# Fitting a nanobody around a tryptophan on RsmD

A tryptophan sits on a helical stretch of ribosomal RNA small subunit methyltransferase D (RsmD) from Gammaproteobacteria, offering a broad aromatic ring to a binding partner. Here that partner is a nanobody of 121 residues. All the structures and outcomes below come from computation, and none has been checked at the bench.

Target sequence: MRQKRQTSASGDYRIIGGQWRGRRLPVADSPGLRPTTDRVRETLFNWLQWDITDARVLDLFAGSGSLGFEAASRGAAQVTLIEAVKSVSKQLQNNVTLLSSENIDVITHNALDWLQTQSAEAYDIVFIDPPFREGLADKTLKLLDEGKWLAADNQVYLETEKEWPLKLPANWRVTKEKTHGQVCFRLLTKDIA

Starting nanobody: QVQLVESGGGLVQAGDSLRLSCAASGLTFSINAMGWFRQAPGREREFVASINEDGDTMYGTDSVKGRFAISRDNAKNTMYLQMNSLKPEDTAVYYCAALGFDSSGKFRRYWGQGTQVTVSS

Predicted structure:
Amino acid sequence: MRQKRQTSASGDYRIIGGQWRGRRLPVADSPGLRPTTDRVRETLFNWLQWDITDARVLDLFAGSGSLGFEAASRGAAQVTLIEAVKSVSKQLQNNVTLLSSENIDVITHNALDWLQTQSAEAYDIVFIDPPFREGLADKTLKLLDEGKWLAADNQVYLETEKEWPLKLPANWRVTKEKTHGQVCFRLLTKDIA
Amino acid sequence: QVQLVESGGGLVQAGDSLRLSCAASGLTFSINAMGWFRQAPGREREFVASINEDGDTMYGTDSVKGRFAISRDNAKNTMYLQMNSLKPEDTAVYYCAALGFDSSGKFRRYWGQGTQVTVSS
Repeated sequence: MRQKRQTSASGDYRIIGGQWRGRRLPVADSPGLRPTTDRVRETLFNWLQWDITDARVLDLFAGSGSLGFEAASRGAAQVTLIEAVKSVSKQLQNNVTLLSSENIDVITHNALDWLQTQSAEAYDIVFIDPPFREGLADKTLKLLDEGKWLAADNQVYLETEKEWPLKLPANWRVTKEKTHGQVCFRLLTKDIA
Repeated sequence: QVQLVESGGGLVQAGDSLRLSCAASGLTFSINAMGWFRQAPGREREFVASINEDGDTMYGTDSVKGRFAISRDNAKNTMYLQMNSLKPEDTAVYYCAALGFDSSGKFRRYWGQGTQVTVSS
């Protein structure tokens, strides 16, 4: 049937800090796609304030790009955005062009398949904001743990439903945690010997 | 270009106070945030406190909160850490750090050389 539910409220988000502070970026019109709220992004990037500059960043479930673009704005050396949905990925690429960025790569790919099929390279910061209740958090952590995807000094952001049982691979620990409503936000680190 | 110079460290007794200073100098770009980190021998560098250009502060641990107070003088590009009720576990090299834009407009992190604080029991 008809789906004319387009409203101006779903059309963009604002970069909060860094070189693109105040810029607004379009969001693809895709079912269930919503930018991370300003409050959540402010909290996360306050936690990461001293870690982002010169970091290699991986955004595995990029969506609107609100996490990855914010990291790039705040001085990340390299940002890789993984997005499985082609129309969403195209909007991300258009946003890279809008910002004239040279250090953001957009890859249209399933995140789990990408982690299994690519030659690993170490990242300092990884964002994991997957669809809830599909077991993707567990599978992603396993692949990151088994591969060589994390630098020695690493930070992993994980967003999950509140009911997700906190079950981490060996040598992982929670460094920051906050619950808001039905969502839990965590920073994790893997201790690499 | 950008230089951070710490001062105010030294040897003190448990319970004493010290005030650390960090003066930033260099090119014309503004400093967005300044912070203190510390590193004890054989341990990882840890975050102590930071203050942004709006005056918002953060503190790293509960043991630091309430004993240490960070402030800055934006006109002098100088940051201060007032350390009260010092404990032997506060013994470390204290490093100043800053976030700001370099001459190309890139957002960068800068480190000072560090100043030693030693708290005897």

Numbering is sequential along each chain, with no antibody scheme. The tryptophan is the target's W50, not to be confused with the nanobody's own position 50. Initially, nanobody residues A33, F37, F47, S50, A97, L99 and R109 surround it. Every change is made to the nanobody, and each variant is compared with the baseline, the best design up to that point.

## The pocket around W50

Think of G35->S as a large downgrade to predicted binding. The CDR1 glycine only grazes the target's W50, yet with serine the model cannot place the nanobody reliably. Glycine's lack of a side chain may leave room that the tryptophan or its neighbors need.

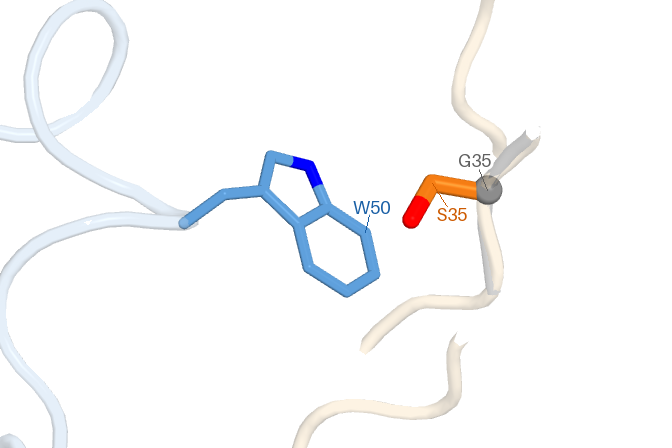
G35->S beside target W50, overlaid on the baseline pose, with the old side chain gray, the new one orange and target residues blue. These views use one predicted model apiece and draw its polar contacts as dashes; the discussion ignores those that don't recur across predictions.

Taken on its own, S50->P appears to strongly disfavor binding in the model. The CDR2 serine rests against the target's W50, while the proline variant has no dependable docking position. Proline removes a backbone hydrogen bond donor and may distort the strand lining the pocket.

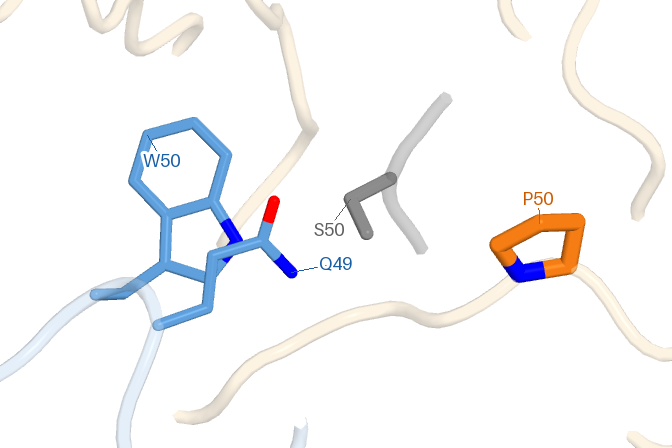
S50->P near target Q49 and W50, overlaid on the baseline pose.

With L99->E + R108->Q, the nanobody's predicted binding ranks far below the baseline's. In CDR3, L99 lies against the target's Q49 and W50, and R108 forms a salt bridge with its D54. The variant yields no trustworthy complex. Burying a charge beside the ring and giving up an ion pair could each contribute.

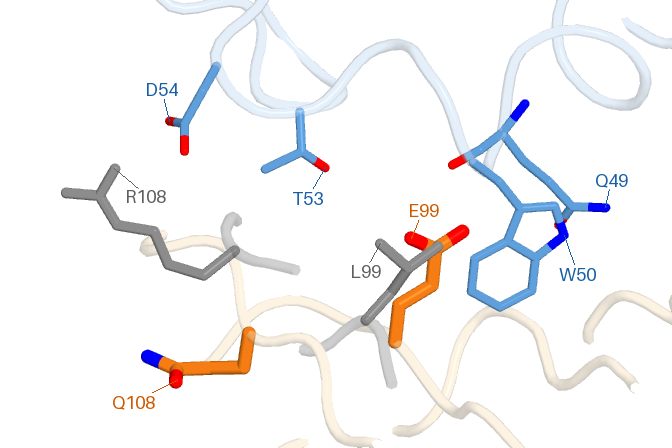
L99->E + R108->Q with target Q49, W50, T53 and D54.

With G35->M + E53->Q introduced, computed affinity falls sharply, and the binding geometry becomes uncertain. Methionine adds bulk where glycine brushed the target's W50, while glutamine removes the charge that paired the nanobody's E53 with the target's R21. Crowding at 35 could be enough, given the serine result, but the effects cannot be separated.

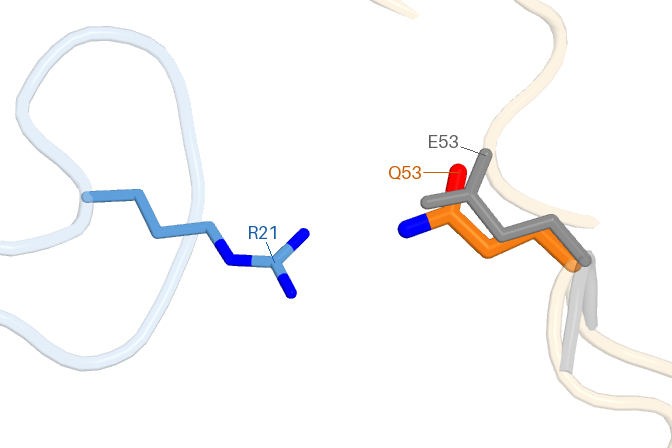
E53->Q near target R21, overlaid on the baseline pose.

One would expect the G35->I + A98->L variant to bind much more weakly than the baseline. Both original residues are small and only skim the target's W50, and the enlarged pair gives no convincing pose. Greasy side chains often suit tryptophan, but there may be no space for these.

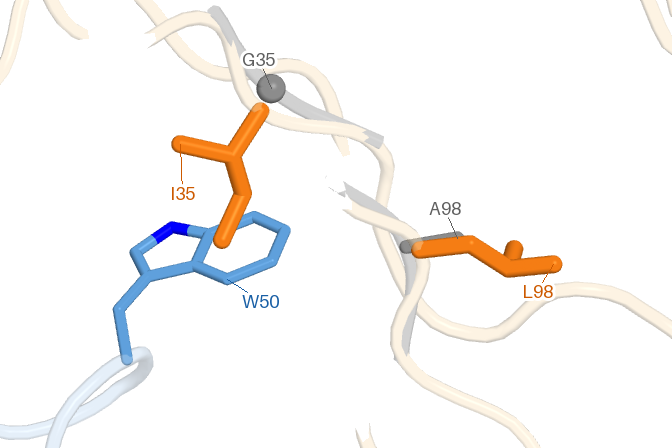
G35->I + A98->L around target W50, overlaid on the baseline pose.

## CDR2 and CDR3 along the rim

The predicted affinity conferred by N32->D + S50->Q exceeds that of the baseline. The nanobody's Q50 keeps serine's contact with the tryptophan and adds hydrogen bonds to the target's Q49 and W50. Nearby, its N52 gains hydrogen bonds to the target's N46 and Q49, and its M58 settles against W47. D32 brushes the target's R21, where asparagine had no consistent contact.

Glutamine's longer reach and amide tip plausibly suit this polar rim, though neither change is tried alone. Both carry forward into the new baseline.

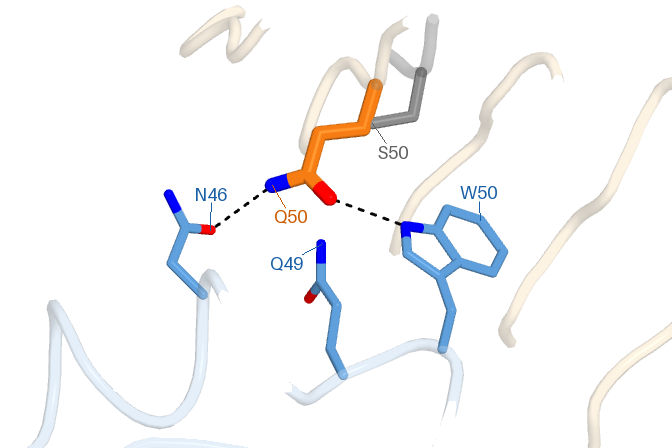
S50->Q with target N46, Q49 and W50.

Think of F101->N as a large upgrade to predicted binding. The CDR3 phenylalanine presses against the target's loop residues G18 and Q19, whereas asparagine makes only glancing contact with them. The contacts do not explain the gain, although the rigid ring may have been an awkward fit. N101 joins the baseline.

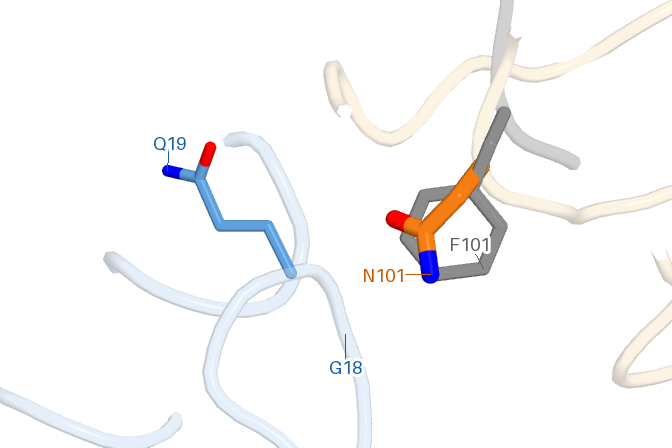
F101->N beside target G18 and Q19.

Taken as a pair, N52->D + R109->K appears to strongly disfavor modelled binding. Lysine preserves arginine's hydrogen bond to the backbone of the target's W50 and its packing against W50 and T53. Aspartate loses asparagine's hydrogen bonds to the target's N46 and Q49, and the nanobody's A33 and M58 slip off W50 and W47, respectively. Suspicion falls on position 52, since aspartate lacks the amide's hydrogen bond donor, but that remains an inference.

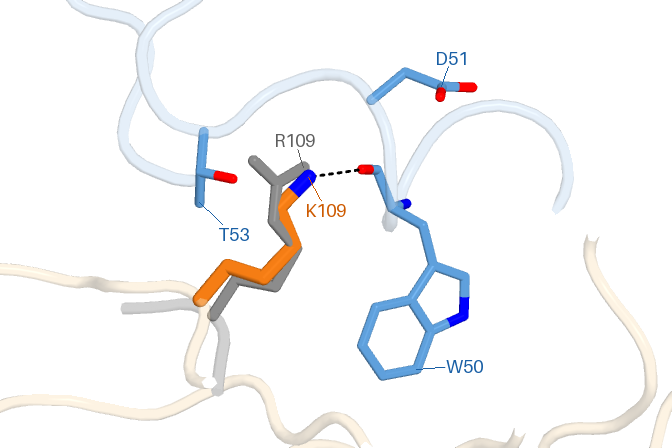
R109->K with target W50, D51 and T53.

## The walls on either side of W50

With A33->G + R109->H, the nanobody likely ranks far below the baseline as a binder. Glycine gives up alanine's methyl contact with the target's W50 and only grazes Q49 and W50. Histidine still lies against the target's W50 and T53, but lacks arginine's hydrogen bond to the backbone. Either loss could loosen the grip on the tryptophan.

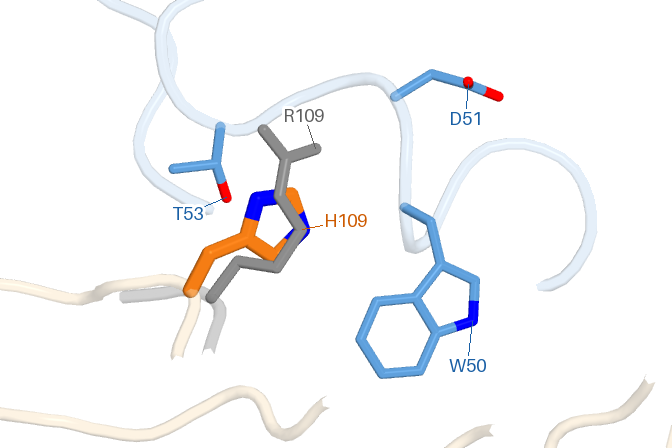
R109->H with target W50, D51 and T53.

With A33->E + M34->L introduced, predicted affinity drops steeply. E33 still meets the target's W50, and L34 brushes it as methionine did. The losses lie elsewhere: the nanobody's F47 and Q50 no longer rest against the ring, and its N52 loses the hydrogen bond to the target's N46. A larger, charged residue at 33 may push the tryptophan out of its seat, though L34 could share responsibility.

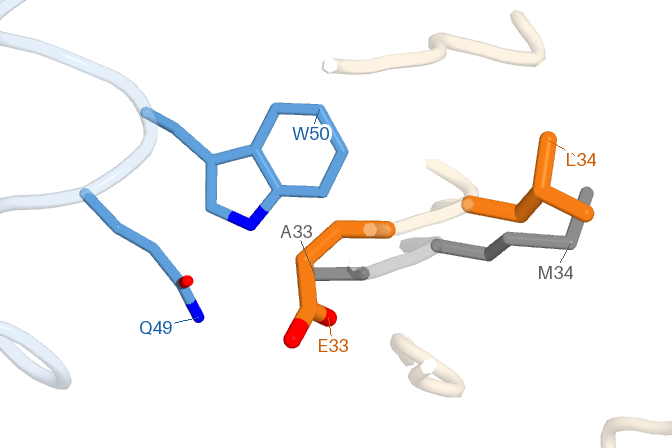
A33->E + M34->L near target Q49 and W50.

One would expect L99->Y + G105->E to make the nanobody bind far more weakly. Leucine nestles against the target's Q49 and W50, and G105 skims its Q19, but the variant finds no reliable placement. Tyrosine may be too bulky for leucine's niche, or CDR3 may need glycine's flexibility at 105.

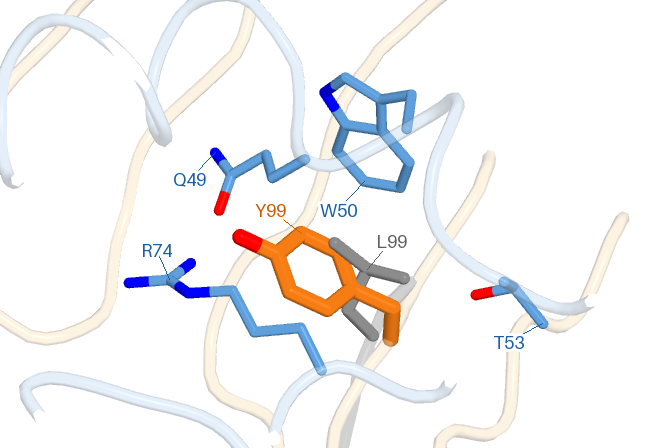
L99->Y near target Q49, W50, T53 and R74, overlaid on the baseline pose.

## The loop from G17 to R21

The computed affinity of E53->R + N101->L exceeds that of the baseline. The nanobody trades its salt bridge with the target's R21 for an arginine lying against R21, despite their like charges. L101 makes fuller contact with the target's Q19 than asparagine did. Elsewhere, the nanobody's D32 gains a hydrogen bond to the backbone of G18, its M58 meets N46, and its F107 reaches G75.

Arginines can stack their flat ends, which may soften the repulsion, and leucine may offer packing without phenylalanine's rigid ring. Neither can be credited alone, and both enter the baseline.

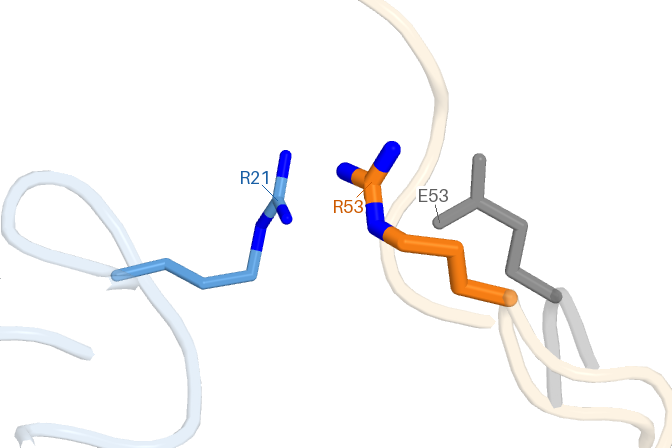
E53->R beside target R21.

Think of S30->P as a neutral change for predicted binding. The CDR1 serine just reaches the target's R21, and proline has no lasting contact. The nanobody's D32 also loses its hydrogen bond to G18, and its F107 leaves G75, suggesting that these peripheral contacts are dispensable. The baseline keeps serine.

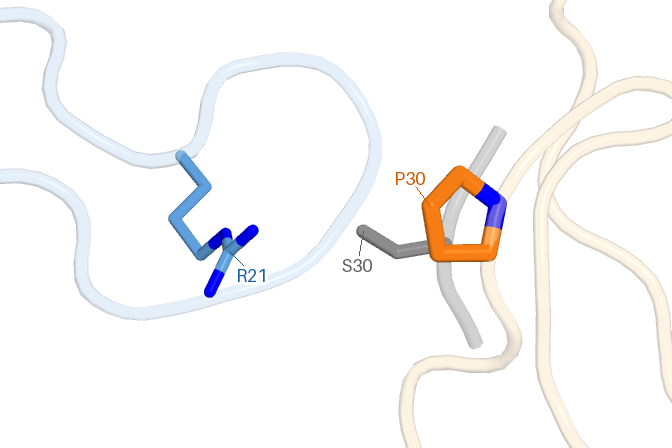
S30->P near target R21.

Taken on its own, D32->E appears binding-neutral in the model. Glutamate retains the hydrogen bond to the backbone of the target's G18 and adds contact with G17. Either acid seems able to reach this loop, and the extra contact brings no clear benefit, so D32 stays.

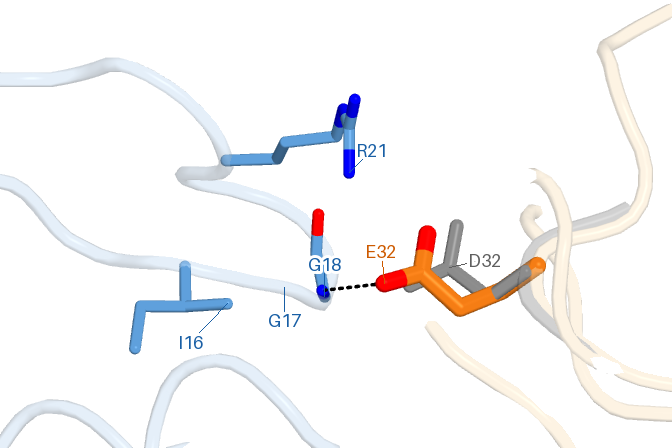
D32->E with target I16, G17, G18 and R21.

## The pocket floor and CDR3

With G35->T, the nanobody's expected binding ranks far below the baseline's. Glycine's light touch on the target's W50 gives way to a complex the model cannot settle. As with serine, a modest side chain is enough by itself, which supports the idea that this spot needs to stay open.

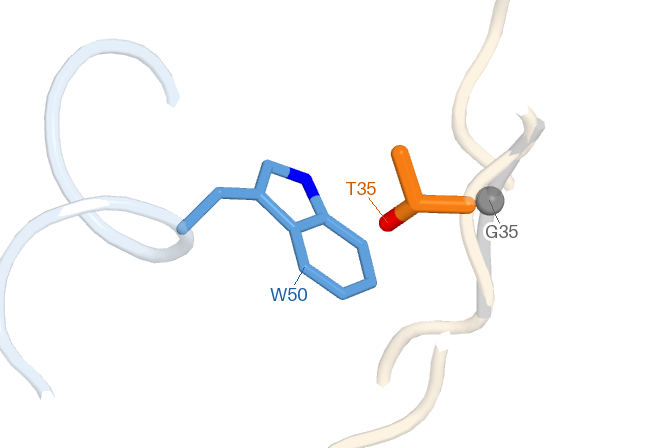
G35->T beside target W50, overlaid on the baseline pose.

With L99->G + R108->L introduced, modelled affinity falls a long way, and no credible pose emerges. Glycine strips away the side chain that lay against the target's Q49 and W50. In this baseline R108 only grazes the target's T53, so a gap at 99 is the likelier cause, though it is not isolated.

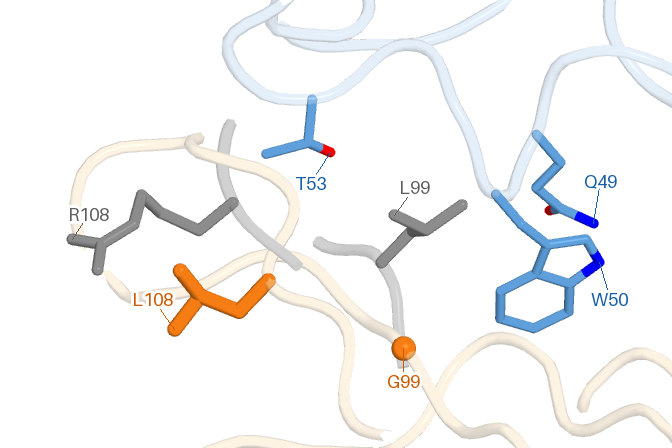
L99->G + R108->L with target Q49, W50 and T53.

One would expect the F107->Y + R108->G variant to bind about as tightly as the baseline. Tyrosine keeps phenylalanine's contacts with the target's G18 and R74, exchanging G75 for Q19. Glycine skims the target's T53 much as arginine did, suggesting that the side chain at 108 matters little here. Neither change is kept.

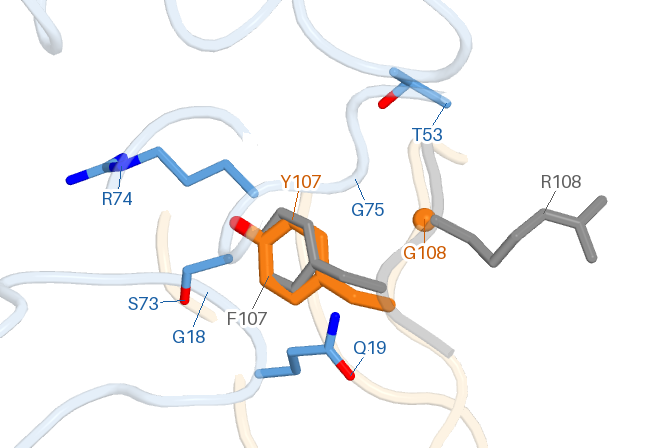
F107->Y + R108->G with target G18, Q19, T53, S73, R74 and G75.

## What the site asks of a binder

The best design overall carries N32->D + S50->Q + E53->R + F101->L. It is predicted to bind far better than the starting nanobody, with a confidently modelled interface.

Final nanobody: QVQLVESGGGLVQAGDSLRLSCAASGLTFSIDAMGWFRQAPGREREFVAQINRDGDTMYGTDSVKGRFAISRDNAKNTMYLQMNSLKPEDTAVYYCAALGLDSSGKFRRYWGQGTQVTVSS

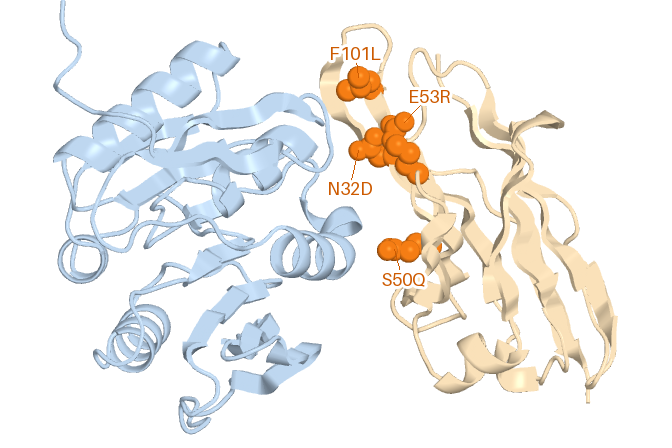
The whole final complex, with the target pale blue, the nanobody pale orange and side chains that differ from the start as orange spheres.

Above all, the predictions favor a close-fitting pocket for the target's W50. The nanobody supplies aromatic F37 and F47, small A33 and A97, aliphatic L99 and an open space at G35. R109 adds packing and a hydrogen bond to the target's backbone. At the rim, the predictions favor neutral amides at nanobody positions 50 and 52, hydrogen bonding with the target's N46, Q49 and W50.

The periphery looks more forgiving. Either acid serves at nanobody position 32, and either phenylalanine or tyrosine at 107. Asparagine is favored over phenylalanine at 101, and leucine there does better still when paired with R53, so the salt bridge to the target's R21 appears optional.

The predictions argue against a side chain at nanobody position 35 and proline at 50. They also discourage replacing A33, N52, L99 or R109, although those positions change only alongside others.